The starting design was a 122-residue nanobody (VHH) directed against a RepB family plasmid replication initiator protein from Sphingobacterium. All structures and outcomes described here were computed, not measured experimentally.

Target sequence: MRNNFKVFKRVYKHRCQPLEMQFLYRMILQHTSNGLSPEEVSFLMGKALDFISKVESFKIKTILAIDYYIFCRVLEVGSIHAMLPLGMNLSKQKYAYELHVNTLAEEVIYHLYRLSIEEGVQEIEFKIMDIRHNFDPNEPSTLNELRKVKRIIEAQVGTGYFNKNRSPYEIHKLVCMILDTYVKPKNLMKILEDLLNRSDELKLIRKESKYGFVYLSKSYEG

Starting binder sequence: QVQLQESGGGLVQAGGSLRLSCAASGNIYSDDLMGWYRQAPGKERELVAGISGDGSTYYADSVKGRFTISRDNAKNTVYLQMNSLKPEDTAVYYCAVLSSSSGYINDGTTYWGQGTQVTVSS

This is the structural model for those sequences.
């Protein structure tokens, strides 16, 4: 195996109330515990692929309630309690925070530090370890899985499944159901991207809808 | 909100015929895609036949010329006429209704029946 994995650390800085960091904590926890990258979650949400990474780097300052809802739906969060810090007494003061993201060969480590007014003092708010076995997430588990997904999607073009708008999450659920196993969203992402770039009757288009990107056959344009 | 009831499966000799029915109840729209999937032991589920709201049909290559899908919109029922059955057609057959998403997450929920066993003896 040729090792092209980069080991690096990124530090993101943000000044906000603790409540905002409680939402960030829960979002990071949910996608890491589901074994999904920020890119894969963004895809399922029908957002630009860097949407979640922009949230986690504080480039997106405000998360809309509808986006938080969609996040919960695509990750199939079973209880709203898992996503809301309703029972916590939280300070309304703003603090300086640093999110340290260490990308290692087999894991990604998230440390959130709150910086005190006292010089040199950092308090750990949370630590999350995303343990990943050392694979390229875009590489299919096997060539067989990618081929199976391709066959399914192309057959669905033939049935007229894409004569109506289909969200990435909806398509992913169908593929997982047909194969009776969890399919890595990156395998579906690869196949859909290939179909966007075709010039024959198998071509799909991606269109922005009210709640995110959807896919449909070119002949059924909106 | 959609419930599917399959019927018509059973044991049949090679060369024989069976007719599967799937009655759908609940919020069914005439333009929803309906279809039949099958899964043999140790194999992946595969699409057998589909019929769109506009009446267009799809068949897997392995069943073309032998199977016919049809729907009765007044009864919300889809049928699969299976002729010239072969032992390799042995599987659990599942009815499905594939609703569209209208830009809302989960509006396009896919509904599955419980399945009906078809066994073709040689």
């Amino acid at each position: 195996m040729r090792n092209n994995f980069k080991v690096f650390k990124r530090v993101y800085k943000h000044r906000c109330q603790p409540l905002e960091m409680q939402f960030l904590y829960r979002m990071i926890l949910q996608h890491t515990s589901n074994g999904l990258s920020p890119e894969e979650v963004s895809f399922l949400m029908g957002k630009a692929l860097d949407f979640i990474s922009k949230v986690e780097s504080f480039k997106i300052k405000t998360i809309l309630a509808i986006d938080y809802y969609i996040f919960c739906r695509v990750l199939e969060v079973g209880s709203i309690h898992a996503m809301l810090p309703l029972g916590m007494n939280l300070s309304k003061q703003k603090y300086a925070y640093e999110l340290h993201v260490n990308t290692l060969a087999e894991e990604v480590i998230y440390h959130l530090y709150r910086l005190s007014i006292e010089e040199g003092v950092q308090e750990i708010e949370f630590k999350i370890m995303d343990i990943r076995h050392n694979f390229d997430p875009n590489e299919p588990s096997t060539l067989n899985e990618l081929r199976k997904v391709k066959r399914i999607i192309e057959a669905q073009v033939g049935t007229g499944y894409f004569n109506k708008n289909r969200s990435p999450y909806e398509i992913h659920k169908l593929v997982c159901m047909i194969l009776d196993t969890y399919v890595k969203p990156k395998n579906l992402m690869k196949i859909l991207e290939d179909l966007l770039n075709r010039s024959d009757e198998l071509k799909l288009i991606r269109k922005e809808s009210k709640y995110g990107f959807v896919y449909l056959s070119k002949s059924y344009e909106g | 909100q959609v419930q599917l009831q399959e019927s018509g499966g059973g044991l049949v000799q090679a060369g024989g015929s069976l007719r599967l029915s799937c009655a759908a109840s609940g919020n069914i729209y005439s333009d929803d895609l309906m279809g039949w999937y099958r899964q043999a032991p140790g194999k992946e589920r595969e699409l057998v036949a589909g019929i769109s709201g506009d009446g267009s049909t799809y068949y897997a290559d392995s069943v073309k010329g032998r199977f016919t899908i049809s729907r009765d919109n007044a009864k919300n029922t889809v049928y699969l006429q299976m002729n010239s059955l072969k032992p390799e057609d042995t599987a659990v057959y599942y009815c499905a209704v594939l609703s569209s998403s209208s830009g809302y997450i989960n509006d396009g929920t896919t509904y599955w029946g419980q399945g009906t066993q078809v066994t073709v003896s040689s």

Numbering is sequential along each chain and follows no antibody scheme. In the binder's CDR1, Asp31 and Asp32 formed salt bridges with target Lys164. Binder Leu33, Leu47, Tyr58 and Leu98 covered the target stretch from Gly158 to Tyr161. In CDR3, Tyr104 lay against target Tyr211, and Ile105 against target Ile70 and Tyr169. From the framework, Tyr37, Arg45 and Trp112 met the target's Met177–Ile178 patch, while Glu44 paired with target Lys148.

Each mutant was made from, and compared with, the best design so far, termed the parent.

## Mutant 1: L33I, Y58K

By the model's reckoning, the L33I/Y58K mutant was a far weaker binder than the parent. Binder Leu33 had rested on target Thr159 and Tyr161, and binder Tyr58 on target Gly158 and Thr159. The mutant could not be placed reliably, and this pair alone did not show which swap was responsible.

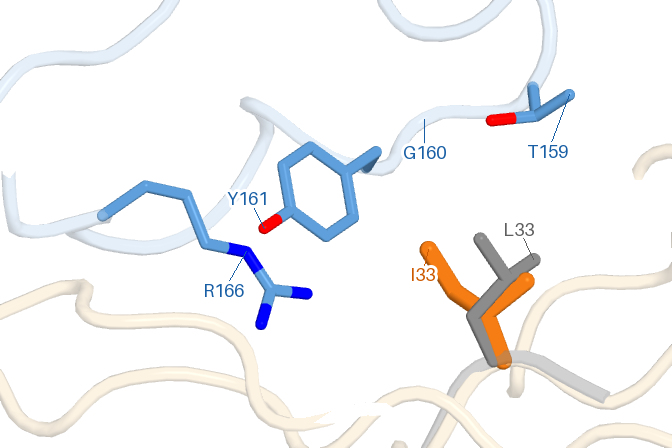
L33I overlaid on the parent's pose near target Thr159 and Tyr161, with the old side chain gray, the new one orange and target residues blue. Each close-up shows one of several predicted models, with close polar atoms joined by dashes; the text counts only contacts that most of the models share.

## Mutant 2: I105L, G108P

With I105L and G108P in CDR3, the complex was predicted to form more readily. Binder Leu105 kept the contact with target Ile70 and traded Tyr169 for Tyr69 and Tyr211. Binder Pro108 pressed against target Glu170, which glycine had only grazed, and binder Tyr104 gained hydrogen bonds to the target backbone at Met45 and Gly46. Proline may have stiffened the loop favorably, although neither swap was tested alone. This mutant became the parent.

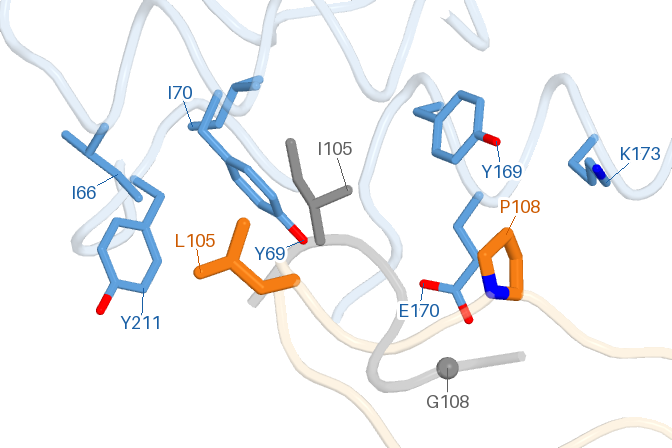
I105L and G108P with target Tyr69, Ile70, Tyr169, Glu170 and Tyr211.

## Mutant 3: Y58K

Y58K left the binder's modelled hold on the target far looser. The CDR2 tyrosine had lain across target Ala155, Gly158 and Thr159, and with lysine no dependable binding mode emerged. A flexible, charged chain probably substituted poorly for a flat ring over these small residues.

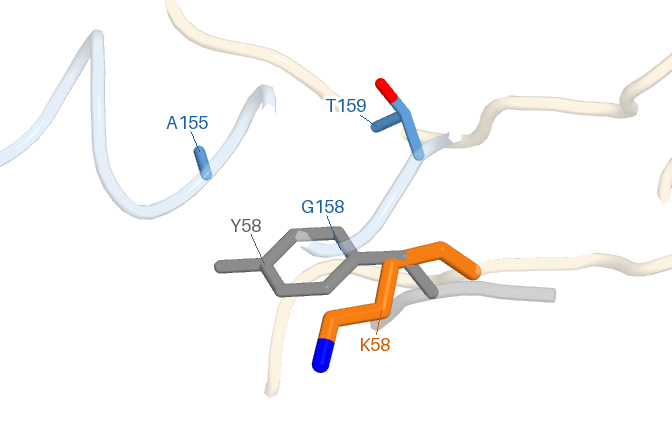
Y58K beside target Ala155, Gly158 and Thr159.

## Mutant 4: S52G, S100N, D107E

The predicted affinity of the S52G/S100N/D107E mutant came out ahead of the parent's. In CDR3, Ser100 had leaned on target Lys164, whereas Asn100 made backbone hydrogen bonds to target Lys164 and Arg166 and a side-chain bond to Arg166. Binder Asp107 had scarcely reached target Arg73, but the longer glutamate formed a salt bridge with it and a hydrogen bond to target Tyr169. CDR2 position 52 remained marginal to target Thr159. The new polar contacts plausibly explained the gain, but no swap was isolated. All three were carried forward.

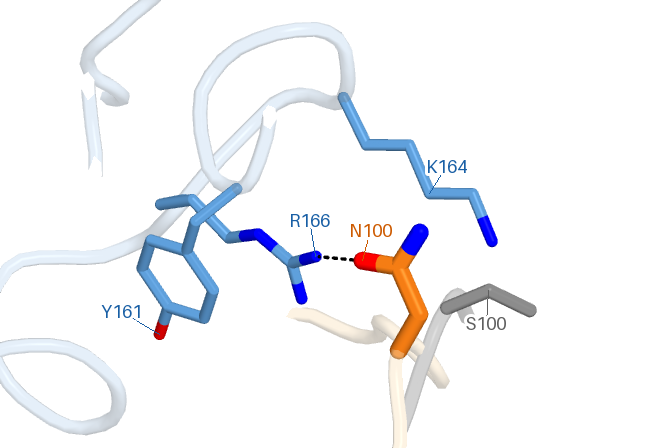
S100N with target Tyr161, Lys164 and Arg166.

## Mutant 5: L33I

The L33I mutant was computed to be about as good a binder as the parent. Isoleucine occupied the same CDR1 site against target Thr159 and Tyr161, suggesting that either branched hydrophobic residue fitted. Together with mutant 3, this pointed to Y58K as the cause of the loss in mutant 1. The swap was not retained.

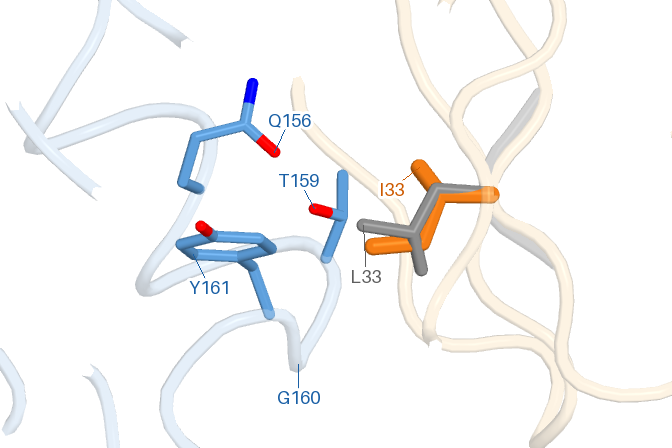
L33I among target Gln156, Thr159, Gly160 and Tyr161.

## Mutant 6: N100F, S102G, Y104R

After N100F, S102G and Y104R in CDR3, the complex was expected to form far less readily. Binder Asn100 and Ser102 had engaged the target's Lys164–Arg166 loop. Binder Tyr104 had bonded to target Met45 and Ser167 while nestling against Ile70, Tyr211, Gly212 and Val214. The mutant had no trustworthy placement, and the damage could not be apportioned among the swaps.

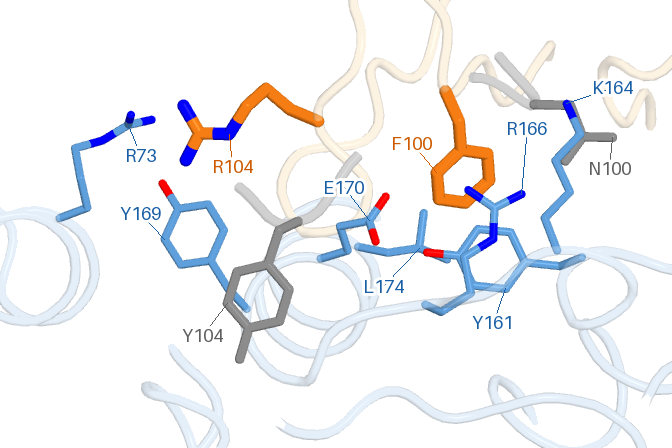
Y104R and N100F overlaid on the parent's pose near target Arg73, Lys164, Arg166 and Tyr169.

## Mutant 7: S56N

S56N left the predicted hold on the target essentially as it was. Serine and asparagine at this CDR2 position both touched target Thr159, so the amide appeared to add little. The parent was kept.

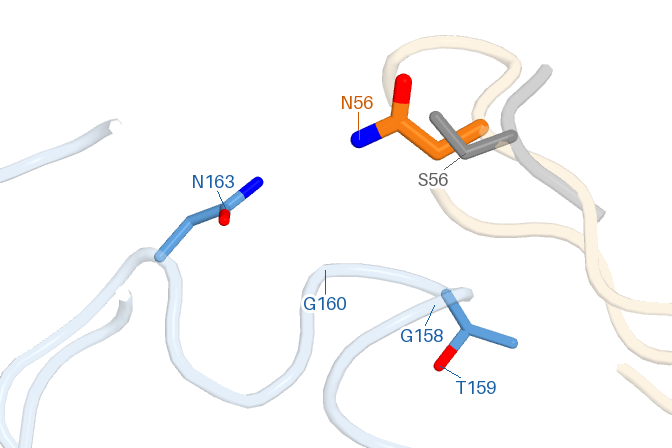
S56N near target Gly158, Thr159 and Asn163.

## Mutant 8: D31E

The computed affinity of the D31E mutant came out roughly even with the parent's. Binder Asp31 had formed a salt bridge with target Lys164, while glutamate found no lasting partner. That CDR1 bridge therefore seemed dispensable. The swap was not adopted.

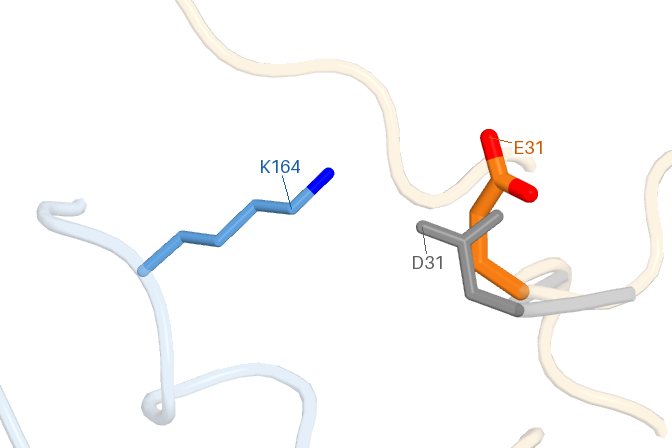
D31E beside target Lys164.

## Mutant 9: N100D

The model rated the N100D mutant a far weaker binder than the parent. Binder Asn100 had hydrogen-bonded to target Lys164 and Arg166, yet aspartate gave no convincing complex despite these positive neighbors. The contacts did not explain this. Aspartate's side chain cannot donate a hydrogen bond as serine and asparagine can, and its charge may have been costly to bury.

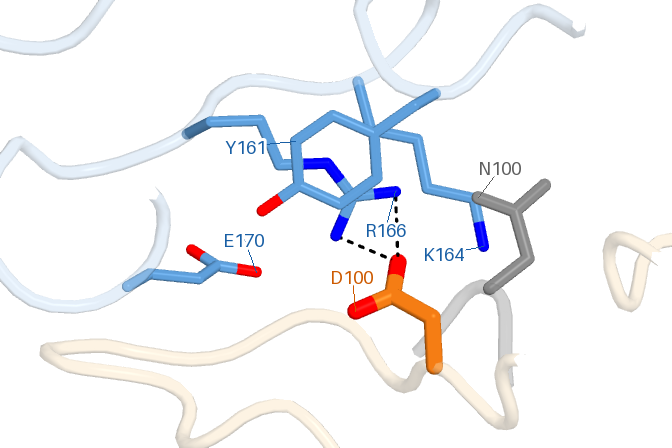
N100D with target Lys164, Arg166 and Glu170.

## Mutant 10: L33P, D54E, L105Y

With L33P, D54E and L105Y, the complex was predicted to form much less readily. Binder Leu33 had contacted target Thr159 and Tyr161, CDR2 Asp54 had brushed target Asn163, and binder Leu105 had sat among target Tyr69, Ile70, Arg73 and Tyr169. The mutant's position was uncertain. Proline may have distorted CDR1, or tyrosine may have crowded its site, but the effects were not separable.

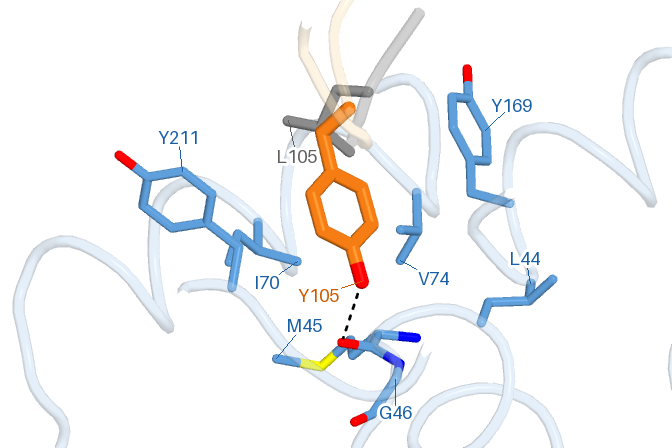
L105Y among target Met45, Ile70, Val74, Tyr169 and Tyr211.

## Mutant 11: N100F

N100F left the modelled grip on the target far looser. Phenylalanine could not supply the side-chain hydrogen bond from binder Asn100 to target Arg166, and no reliable arrangement was found. Since serine had been tolerated and aspartate had not, the site appeared to prefer a small, neutral, polar residue. This swap alone could have accounted for the loss in mutant 6.

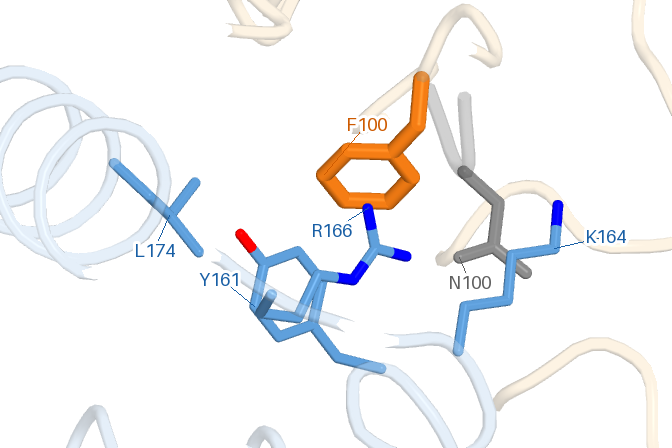
N100F overlaid on the parent's pose near target Tyr161, Lys164 and Arg166.

## Mutant 12: T57P, Y58E

The predicted affinity of the T57P/Y58E mutant came out far behind the parent's. In CDR2, Thr57 had only skimmed target Gly158, while Tyr58 had rested on target Glu154 and Ala155. The mutant could not be positioned with confidence. Loss of the ring was a likely cause, as with Y58K, although repulsion from target Glu154 or strain from proline may have contributed.

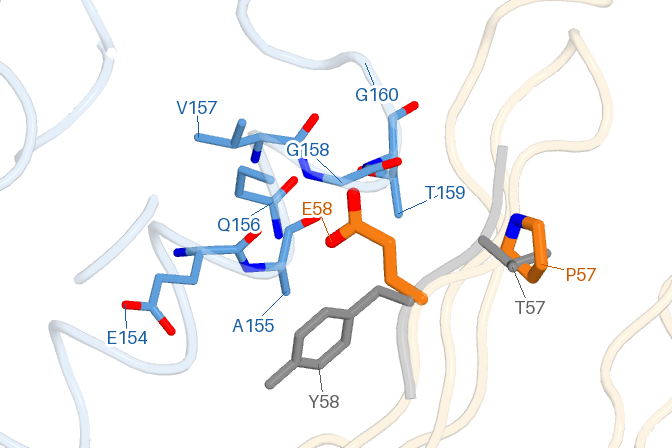
Y58E and T57P overlaid on the parent's pose near target Glu154, Ala155 and Gly158.

## Mutant 13: D31I, Y104P

By the model's estimate, the D31I/Y104P mutant bound far more weakly than the parent. Binder Ile31 made no stable contact, and the nanobody shifted on the target. Binder Pro104 touched only target Tyr211, losing the tyrosine's hydrogen bonds and broad packing. Because mutant 8 had tolerated losing the Asp31 bridge, Y104P was the likelier cause, though it was not tested alone.

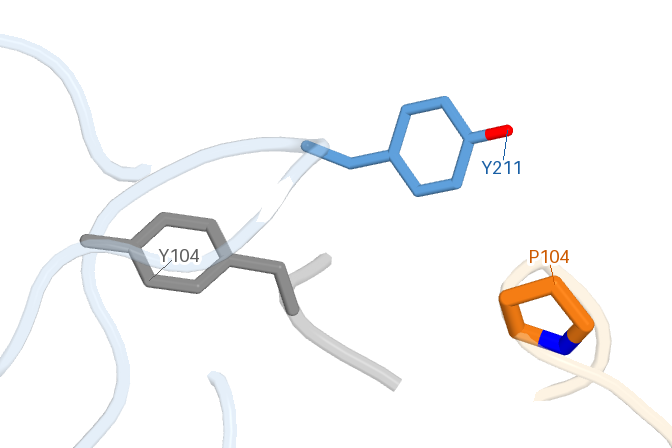
Y104P beside target Tyr211, with the parent overlaid on the mutant's pose.

## Mutant 14: T110I

With T110I, the complex was expected to form more readily. In CDR3, Thr110 had contacted target Met177, and isoleucine reached both Met177 and Ile178. A fully nonpolar side chain probably suited this hydrophobic helix surface better. Binder Glu107 also gained a salt bridge with target Lys173, although binder Asn100 and Gly103 lost backbone hydrogen bonds to target Arg166 and Glu170, respectively. The swap was retained.

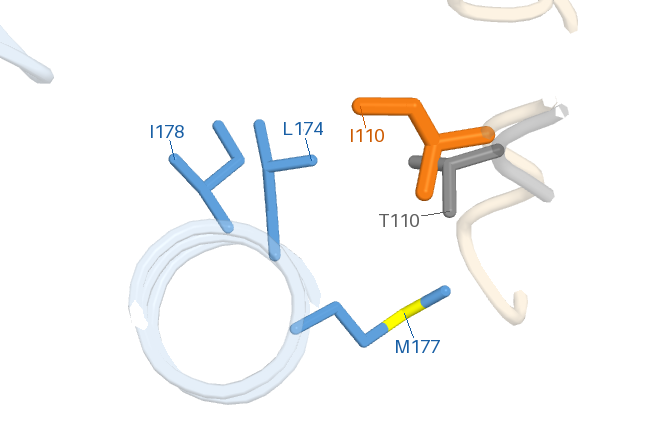
T110I with target Leu174, Met177 and Ile178.

## Final design

Mutant 14 was the best design overall, carrying S52G, S100N, I105L, D107E, G108P and T110I. It was predicted to bind far better than the starting design, with a confidently modelled interface.

Final binder sequence: QVQLQESGGGLVQAGGSLRLSCAASGNIYSDDLMGWYRQAPGKERELVAGIGGDGSTYYADSVKGRFTISRDNAKNTVYLQMNSLKPEDTAVYYCAVLSNSSGYLNEPTIYWGQGTQVTVSS

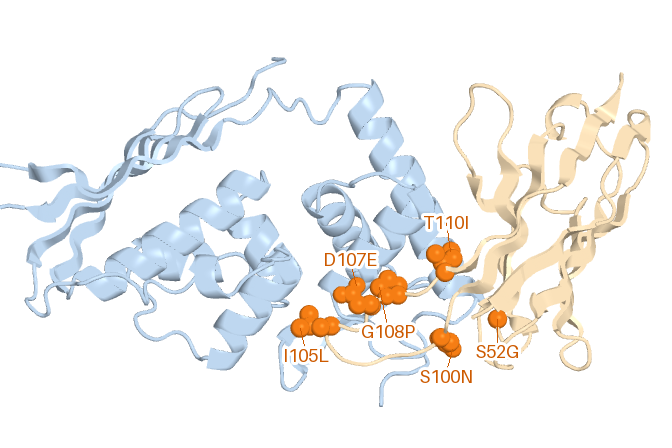
The whole final complex, with the target pale blue, the binder pale orange and side chains that differ from the start as orange spheres.

## What the predictions favored

The predictions favored an interface carried largely by CDR3. Its polar contacts called for a small, neutral hydrogen-bonding residue at binder position 100, facing target Lys164 and Arg166, and a glutamate at 107, long enough to reach target Arg73 and Lys173. A tyrosine at binder position 104 combined packing around target Tyr211 with a bond to the Met45 backbone. Nonpolar binder residues completed the loop: Leu105 against target Arg73 and Tyr169, and Pro108 and Ile110 along the helix bearing target Met177. Of the retained swaps, only T110I was tested alone. In CDR2, an aromatic ring was preferred at position 58, over target Glu154 and Ala155.

Conservative swaps at binder positions 31, 33 and 56 made little predicted difference. The predictions disfavored a charged residue at 58 and an acidic or bulky aromatic one at 100. They also argued against replacing Tyr104 or placing proline at 33 or 57, although that evidence came only from combined swaps.